Reshaping a nanobody against a bacterial heavy metal transporter

The target, a bacterial heavy metal transporter or possibly one domain of it: MEKKTYSVPAISCGHCVRAIVNELEDLPGVGQITGDADGKTVTVSFEAPATPDLIQSKLAEIGYPAAALS

The starting nanobody (VHH): QVQLQESGGGLVQAGGSLRLSCAASGRTDSINAMGWFRKAPGKEREFVAAISWRTGIEYYADSVKGRFAFSRDNAKNTVYLQMNSLKPEDTAVYYCVAWVARDRHDYSHKYENYWGQGTQVTVSS

Co-folded model of the target and the binder:
Amino acid sequence: MEKKTYSVPAISCGHCVRAIVNELEDLPGVGQITGDADGKTVTVSFEAPATPDLIQSKLAEIGYPAAALS
Amino acid sequence: QVQLQESGGGLVQAGGSLRLSCAASGRTDSINAMGWFRKAPGKEREFVAAISWRTGIEYYADSVKGRFAFSRDNAKNTVYLQMNSLKPEDTAVYYCVAWVARDRHDYSHKYENYWGQGTQVTVSS
Repeated sequence: MEKKTYSVPAISCGHCVRAIVNELEDLPGVGQITGDADGKTVTVSFEAPATPDLIQSKLAEIGYPAAALS
Repeated sequence: QVQLQESGGGLVQAGGSLRLSCAASGRTDSINAMGWFRKAPGKEREFVAAISWRTGIEYYADSVKGRFAFSRDNAKNTVYLQMNSLKPEDTAVYYCVAWVARDRHDYSHKYENYWGQGTQVTVSS
């Protein structure tokens, strides 16, 4: 499994984080998803078929564009 | 806590078809996605196909797109993989996999995966 943390500047509160976590769980291959409303980040562990491109596309689709922090 | 039983493998001539089945039992209410991987001798295990349980969105490896089709029966907690236009390169042990939610907190979801025993698919030329 790979693990990446994404910066998601559009996060403003816990409702945003909950929405993001619920949407990302639809991707097969995700092992853990954790959001941080104060830090405006989402951390995802994943394996195929999930990829960084799919995760970022899903986030952009729901209105939370993201950039990988590493 | 989830058991997976594959069936439907076998020997088929190139150009033929097979339908794989994977039935889940146990704590199936926490299944988030199900799919298939395959392992051929001398190759690493590779992703074949998966389906998201909630949305029904299907994912396919490029090598099988247009030839393999996914379906499911929610009442039976069963997924199917229809494999058409089979090639000798498709010869492998096919493993069913389930991604199962273990913890769902408001801000953190954690999943585990469960694997079946595998079913052999052999495609002769």

The site combined a target helix carrying V17, R18, V21 and the acidic E23, E25 and D26, a strand from G31 to G35, and loops presenting P28 and P49. The nanobody's CDR3 paired with the strand through backbone hydrogen bonds and laid side chains against the helix, while residues from all three CDRs gathered around target P28. Positions are numbered sequentially along each chain, not by an antibody scheme.

All structures and binding effects here were computed, not measured. Each design was built from and compared with the template, meaning the best design up to that point.

The first design swapped Y to K at position 107 in CDR3 and was predicted to bind more weakly. The tyrosine had rested against target G14 and V17 while its backbone paired with G35. The lysine variant could not be placed reliably, so its contacts are unknown. A flexible, charged chain is plausibly a poor substitute for a flat ring on this nonpolar patch.

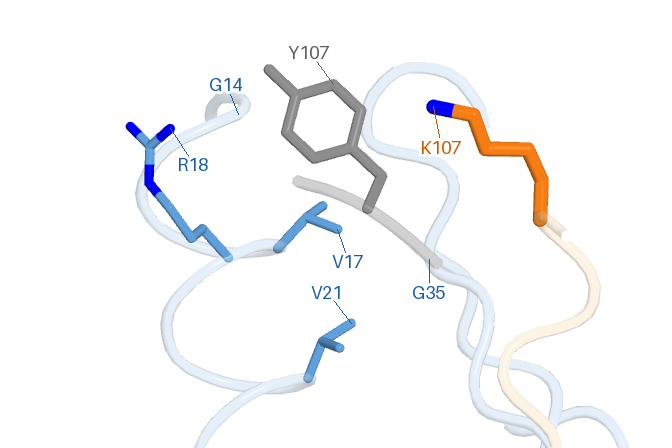
Y to K at position 107, overlaid on the earlier pose, with the old side chain gray, the new one orange and target G14, V17, R18, V21 and G35 blue. Only one of the repeated predictions is pictured each time, with dashes for its possible hydrogen bonds; the text follows the consensus of the predictions, so the two can differ.

Swapping W to R at position 53 in CDR2 was predicted to weaken binding. The tryptophan had made no consistent contact with the target, and the variant gave no trustworthy binding geometry, so the contacts do not explain the loss.

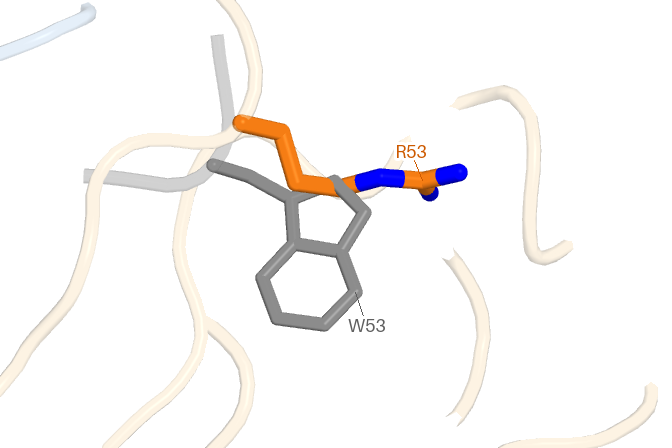
W to R at position 53, with no target residue near enough to draw.

Three swaps came together next: S to R at position 52, D to S at position 106 and Y to T at position 107. They were predicted to destabilize the complex. In the template, S52 in CDR2 hydrogen-bonded to the backbone of target D26, D106 in CDR3 formed a salt bridge with target R18, and Y107 covered target G14 and V17. The variant's placement was uncertain, and any of the swaps could have been responsible. The starting nanobody remained the template.

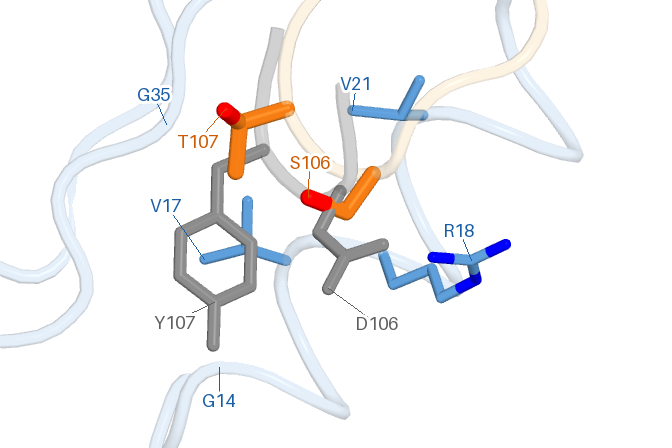
Y to T at position 107 and D to S at position 106, near target G14, V17, R18, V21 and G35.

With Y to H at position 111 in CDR3, the nanobody was predicted to bind more tightly. Tyrosine had hydrogen-bonded to target E25 and lain against E25, V30 and G31. Histidine still touched E25 and G31 and kept the backbone pairing with G31, but its hydrogen bond went to the backbone of V30. Binder R104 also settled against target E25. The smaller ring may have let these neighbors fit together better. This design became the template.

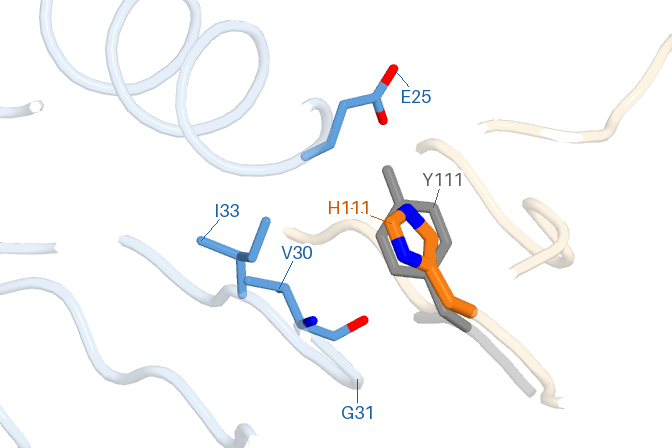
Y to H at position 111, beside target E25, V30, G31 and I33.

The swap of H to R at position 109 in CDR3 was predicted to strengthen binding. Histidine had touched target V21 and N22 and hydrogen-bonded to E25. Arginine made a salt bridge with E25, hydrogen-bonded to N22 and lay along V21, E25 and I33, keeping the backbone pairing with I33. Its hydrocarbon stem and positive tip probably suited a spot where nonpolar residues adjoin an acid. Binder N32 gained a hydrogen bond to target E25, while binder S108 let go of target T34. R109 was carried forward.

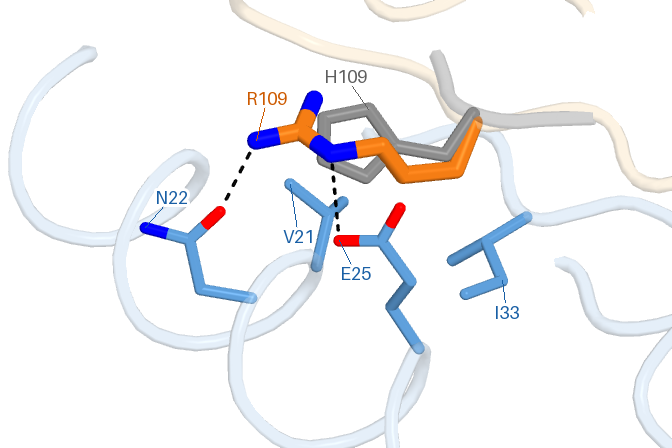
H to R at position 109, among target V21, N22, E25 and I33.

A design combining I to V at position 51 in CDR2 with R to S at position 109 was predicted to bind more weakly. Serine still hydrogen-bonded to target E25 but gave up the salt bridge and the packing against V21 and I33, and binder N32 lost its bonds to E25. Binder I51 had only grazed target P28, so losing arginine was the likelier cause. Neither swap was kept.

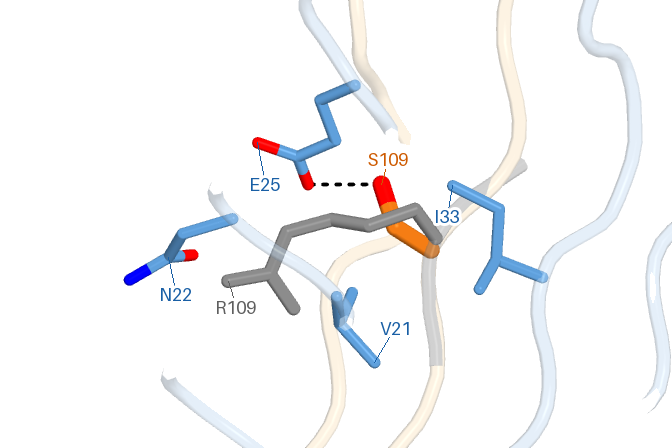
R to S at position 109, with target V21, N22, E25 and I33.

Two CDR3 swaps, A to L at position 101 and H to I at position 111, were predicted to stabilize the complex greatly. Leucine just reached target E25, where alanine had made no lasting contact. Isoleucine replaced histidine's hydrogen bond to target V30 with packing against that residue, and retained the contacts with E25 and G31. Better nonpolar coverage is a reasonable interpretation, but neither swap was tested alone. Both entered the template.

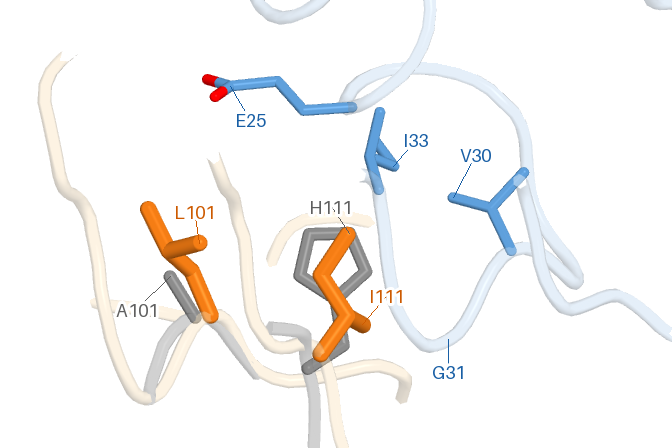
H to I at position 111 and A to L at position 101, near target E25, V30, G31 and I33.

Swapping Y to D at position 59 in CDR2 and R to D at position 104 in CDR3 was predicted to weaken binding sharply. Tyrosine had spanned target P28, P49 and L54, whereas aspartate merely brushed P49. At binder position 104, a salt bridge to target E25 and a hydrogen bond to N22 gave way to a negative charge close to E25. Lost packing and charge repulsion probably both contributed, and the template stood.

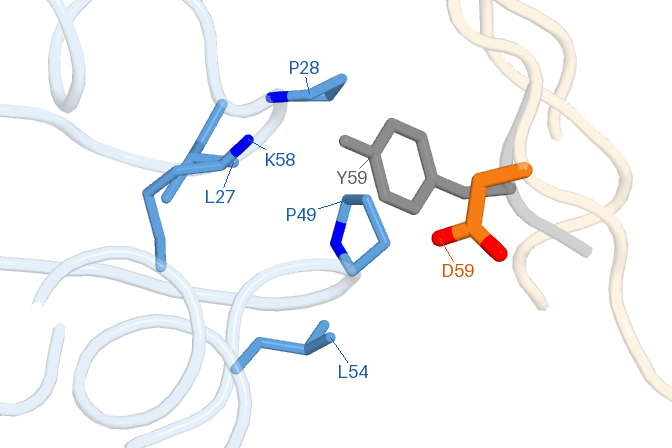
Y to D at position 59, facing target L27, P28, P49, L54 and K58.

On its own, R to V at position 104 was predicted to destabilize the complex. Valine lost arginine's bonds to target N22 and E25 and found nothing to replace them. Since valine brings no repelling charge, the result suggests that the arginine was useful in itself. R104 stayed.

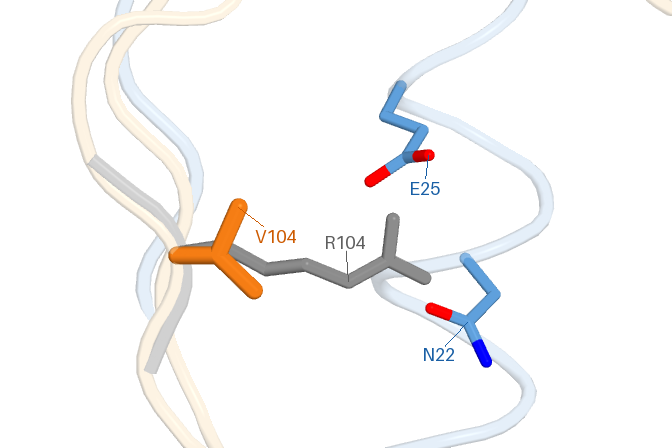
R to V at position 104, with target N22 and E25.

The next design changed H to S at position 105, D to S at position 106 and R to H at position 109, and was predicted to bind much more weakly. Binder H105 had no regular partner, and D106 only skimmed target R18 and V21; neither serine engaged the target. Histidine at 109 offered target E25 a hydrogen bond in place of the salt bridge. That reversal probably explains part of the loss, though the serines may also have altered the loop. New hydrogen bonds from binder S108 to target Q32 and T34 did not compensate, and the design was dropped.

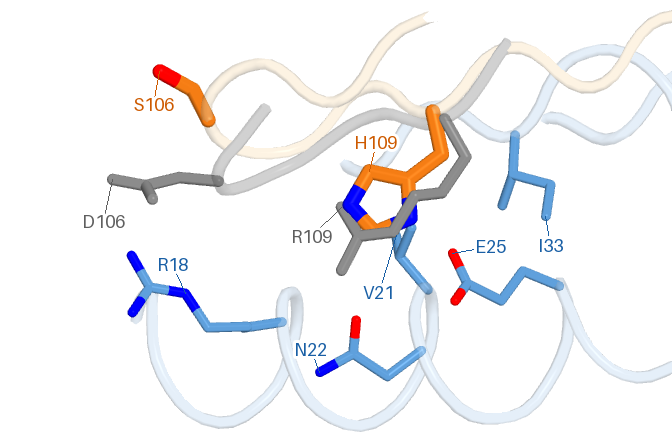
R to H at position 109 and D to S at position 106, near target R18, V21, N22, E25 and I33.

Pairing R to I at position 109 with N to H at position 113, also in CDR3, was predicted to weaken binding. Isoleucine preserved the packing against target V21, E25 and I33 but could not bond to the side chains of N22 or E25. Histidine kept asparagine's hydrogen bond to target E47. Although the swaps were not separated, packing alone seemed insufficient at position 109. The template was unchanged.

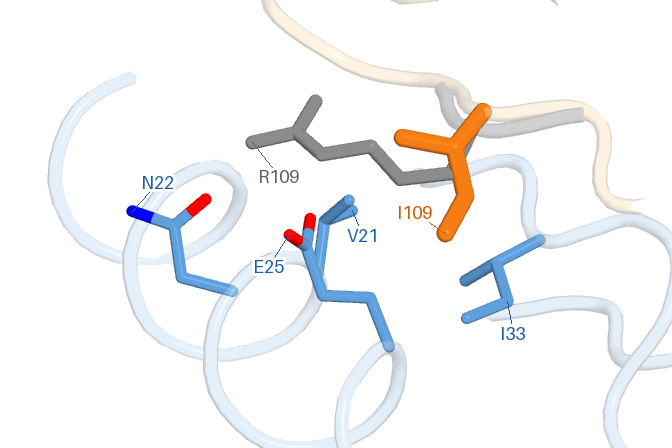
R to I at position 109, against target V21, N22, E25 and I33.

Changing I to Y at position 111 was predicted to leave binding about the same. Tyrosine also covered target V30 and G31, and it hydrogen-bonded to the backbone of E25. Tyrosine had earlier trailed histidine yet now matched isoleucine, which suggests that the surrounding residues mattered and that binder L101 may have contributed to the large gain. I111 was retained.

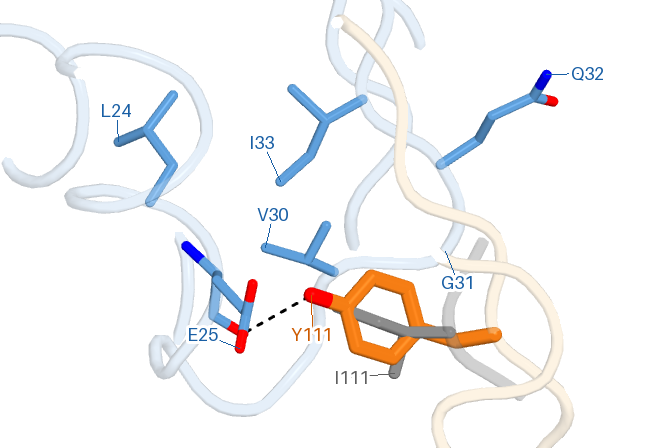
I to Y at position 111, beside target E25, V30, G31 and their neighbors.

In CDR2, A to Y at position 50 together with S to H at position 52 was predicted to destabilize the complex severely. Tyrosine reached target P49 as well as P28, but histidine only leaned on D26, without serine's hydrogen bond to its backbone. Binder A33, T55 and W99 lost contact with target P28, D26 and G29, respectively. The added bulk probably pushed a close-fitting surface apart, and both swaps were discarded.

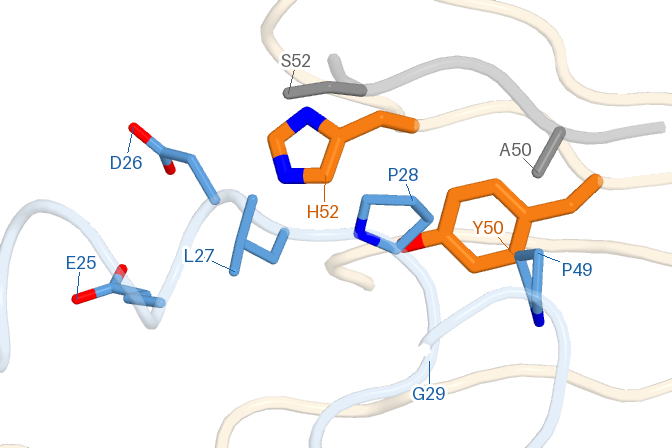
A to Y at position 50 and S to H at position 52, with target E25 through G29 and P49.

With A to Y at position 33 in CDR1, the nanobody was predicted to bind far more weakly. Alanine had simply touched target P28. Tyrosine contacted D26, L27 and P28 and hydrogen-bonded to the D26 backbone, but binder S52 lost its own bond there, and binder A50 and T55 lost their packing. The larger residue apparently gained contacts at its neighbors' expense. A33 stayed.

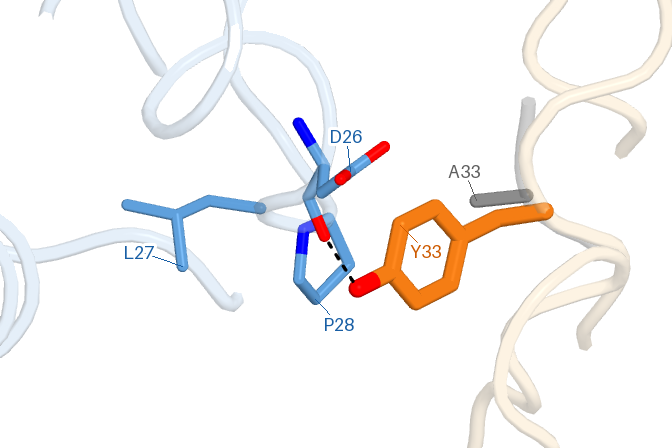
A to Y at position 33, against target D26, L27 and P28.

Binding was predicted to be essentially unchanged by I to V at position 51 combined with I to F at position 111. Valine grazed target P28 as isoleucine had, and phenylalanine reproduced the contacts with target E25, V30 and G31. Position 111 thus seemed to accept either a ring or a large aliphatic group. The template remained as it was.

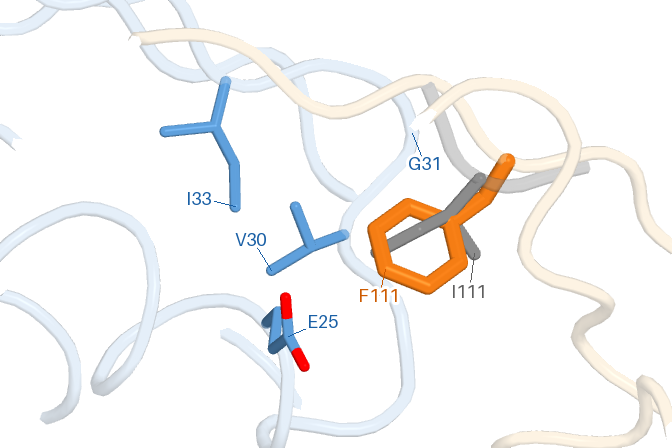
I to F at position 111, with target E25, V30, G31 and I33.

The swap of I to V at position 111 was predicted to weaken binding. Valine kept its backbone pairing and packing with target G31 but no longer reached E25 or V30. One carbon smaller, it probably covered too little of this surface, and isoleucine was kept.

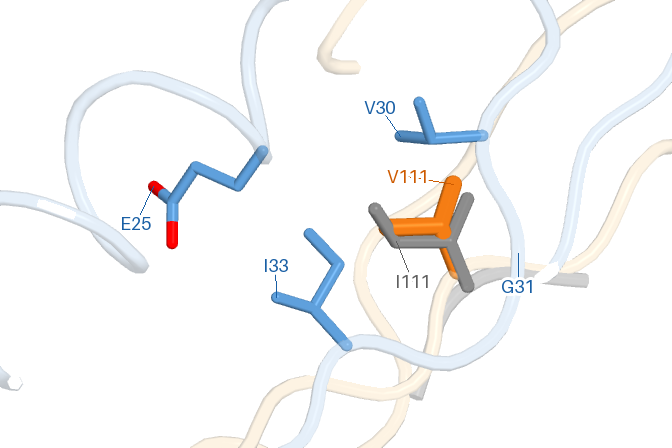
I to V at position 111, near target E25, V30, G31 and I33.

Another design combined W to R at position 53 with two CDR3 swaps, R to A at position 102 and D to V at position 103. It was predicted to bind more tightly and became the template. None of these positions held a persistent target contact before or after, and binder T55 and I111 lost their packing against target D26 and E25, respectively. The contacts therefore do not explain the gain. R53 alone had fared worse in the starting nanobody, so it cannot simply be given the credit.

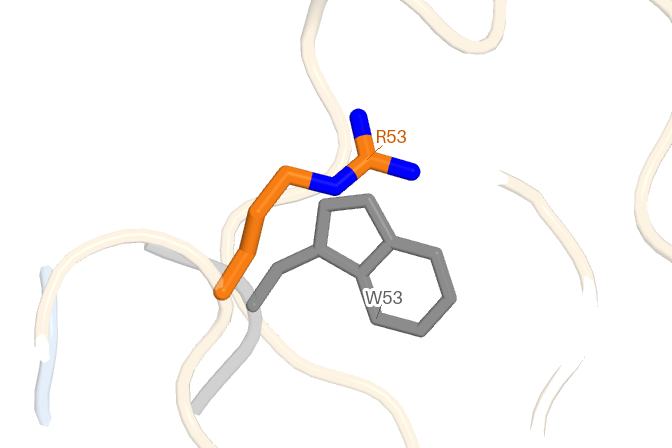
W to R at position 53, with no target residue within drawing distance.

That design was the best overall and was predicted to bind far more tightly than the starting nanobody, with a confidently modelled interface. It carried the new residues R53, L101, A102, V103, R109 and I111.

Its sequence: QVQLQESGGGLVQAGGSLRLSCAASGRTDSINAMGWFRKAPGKEREFVAAISRRTGIEYYADSVKGRFAFSRDNAKNTVYLQMNSLKPEDTAVYYCVAWVLAVRHDYSRKIENYWGQGTQVTVSS

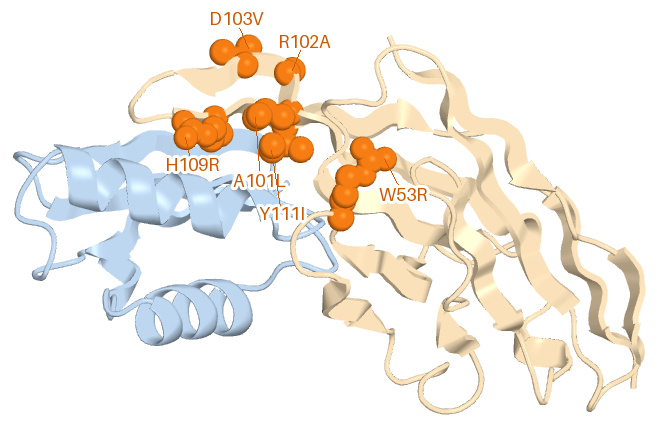
The whole final complex, with the target pale blue, the binder pale orange and side chains that differ from the start as orange spheres.

Against this target, the predictions favored a CDR3 whose backbone at positions 107, 109 and 111 paired with target G35, I33 and G31. Binder position 107 did best with its tyrosine ring against the helix. Position 109 preferred arginine, which combined packing with a salt bridge to target E25. Position 111 accepted isoleucine, tyrosine or phenylalanine, and histidine in an earlier template, while valine appeared too small. Arginine was also preferred at binder position 104, although it was not among the final model's contacts.

Around target P28 and P49, the favored designs kept small residues at binder positions 33, 50 and 52, surrounded by the aromatic F47, Y59 and W99. They also retained polar links from binder R54 to target E23 and D26, from N32 to the target E25 backbone, and from N113 to target E47. The predictions argued against crowding the small positions, stripping the rings from positions 59 and 107, or facing target E25 with a negative charge.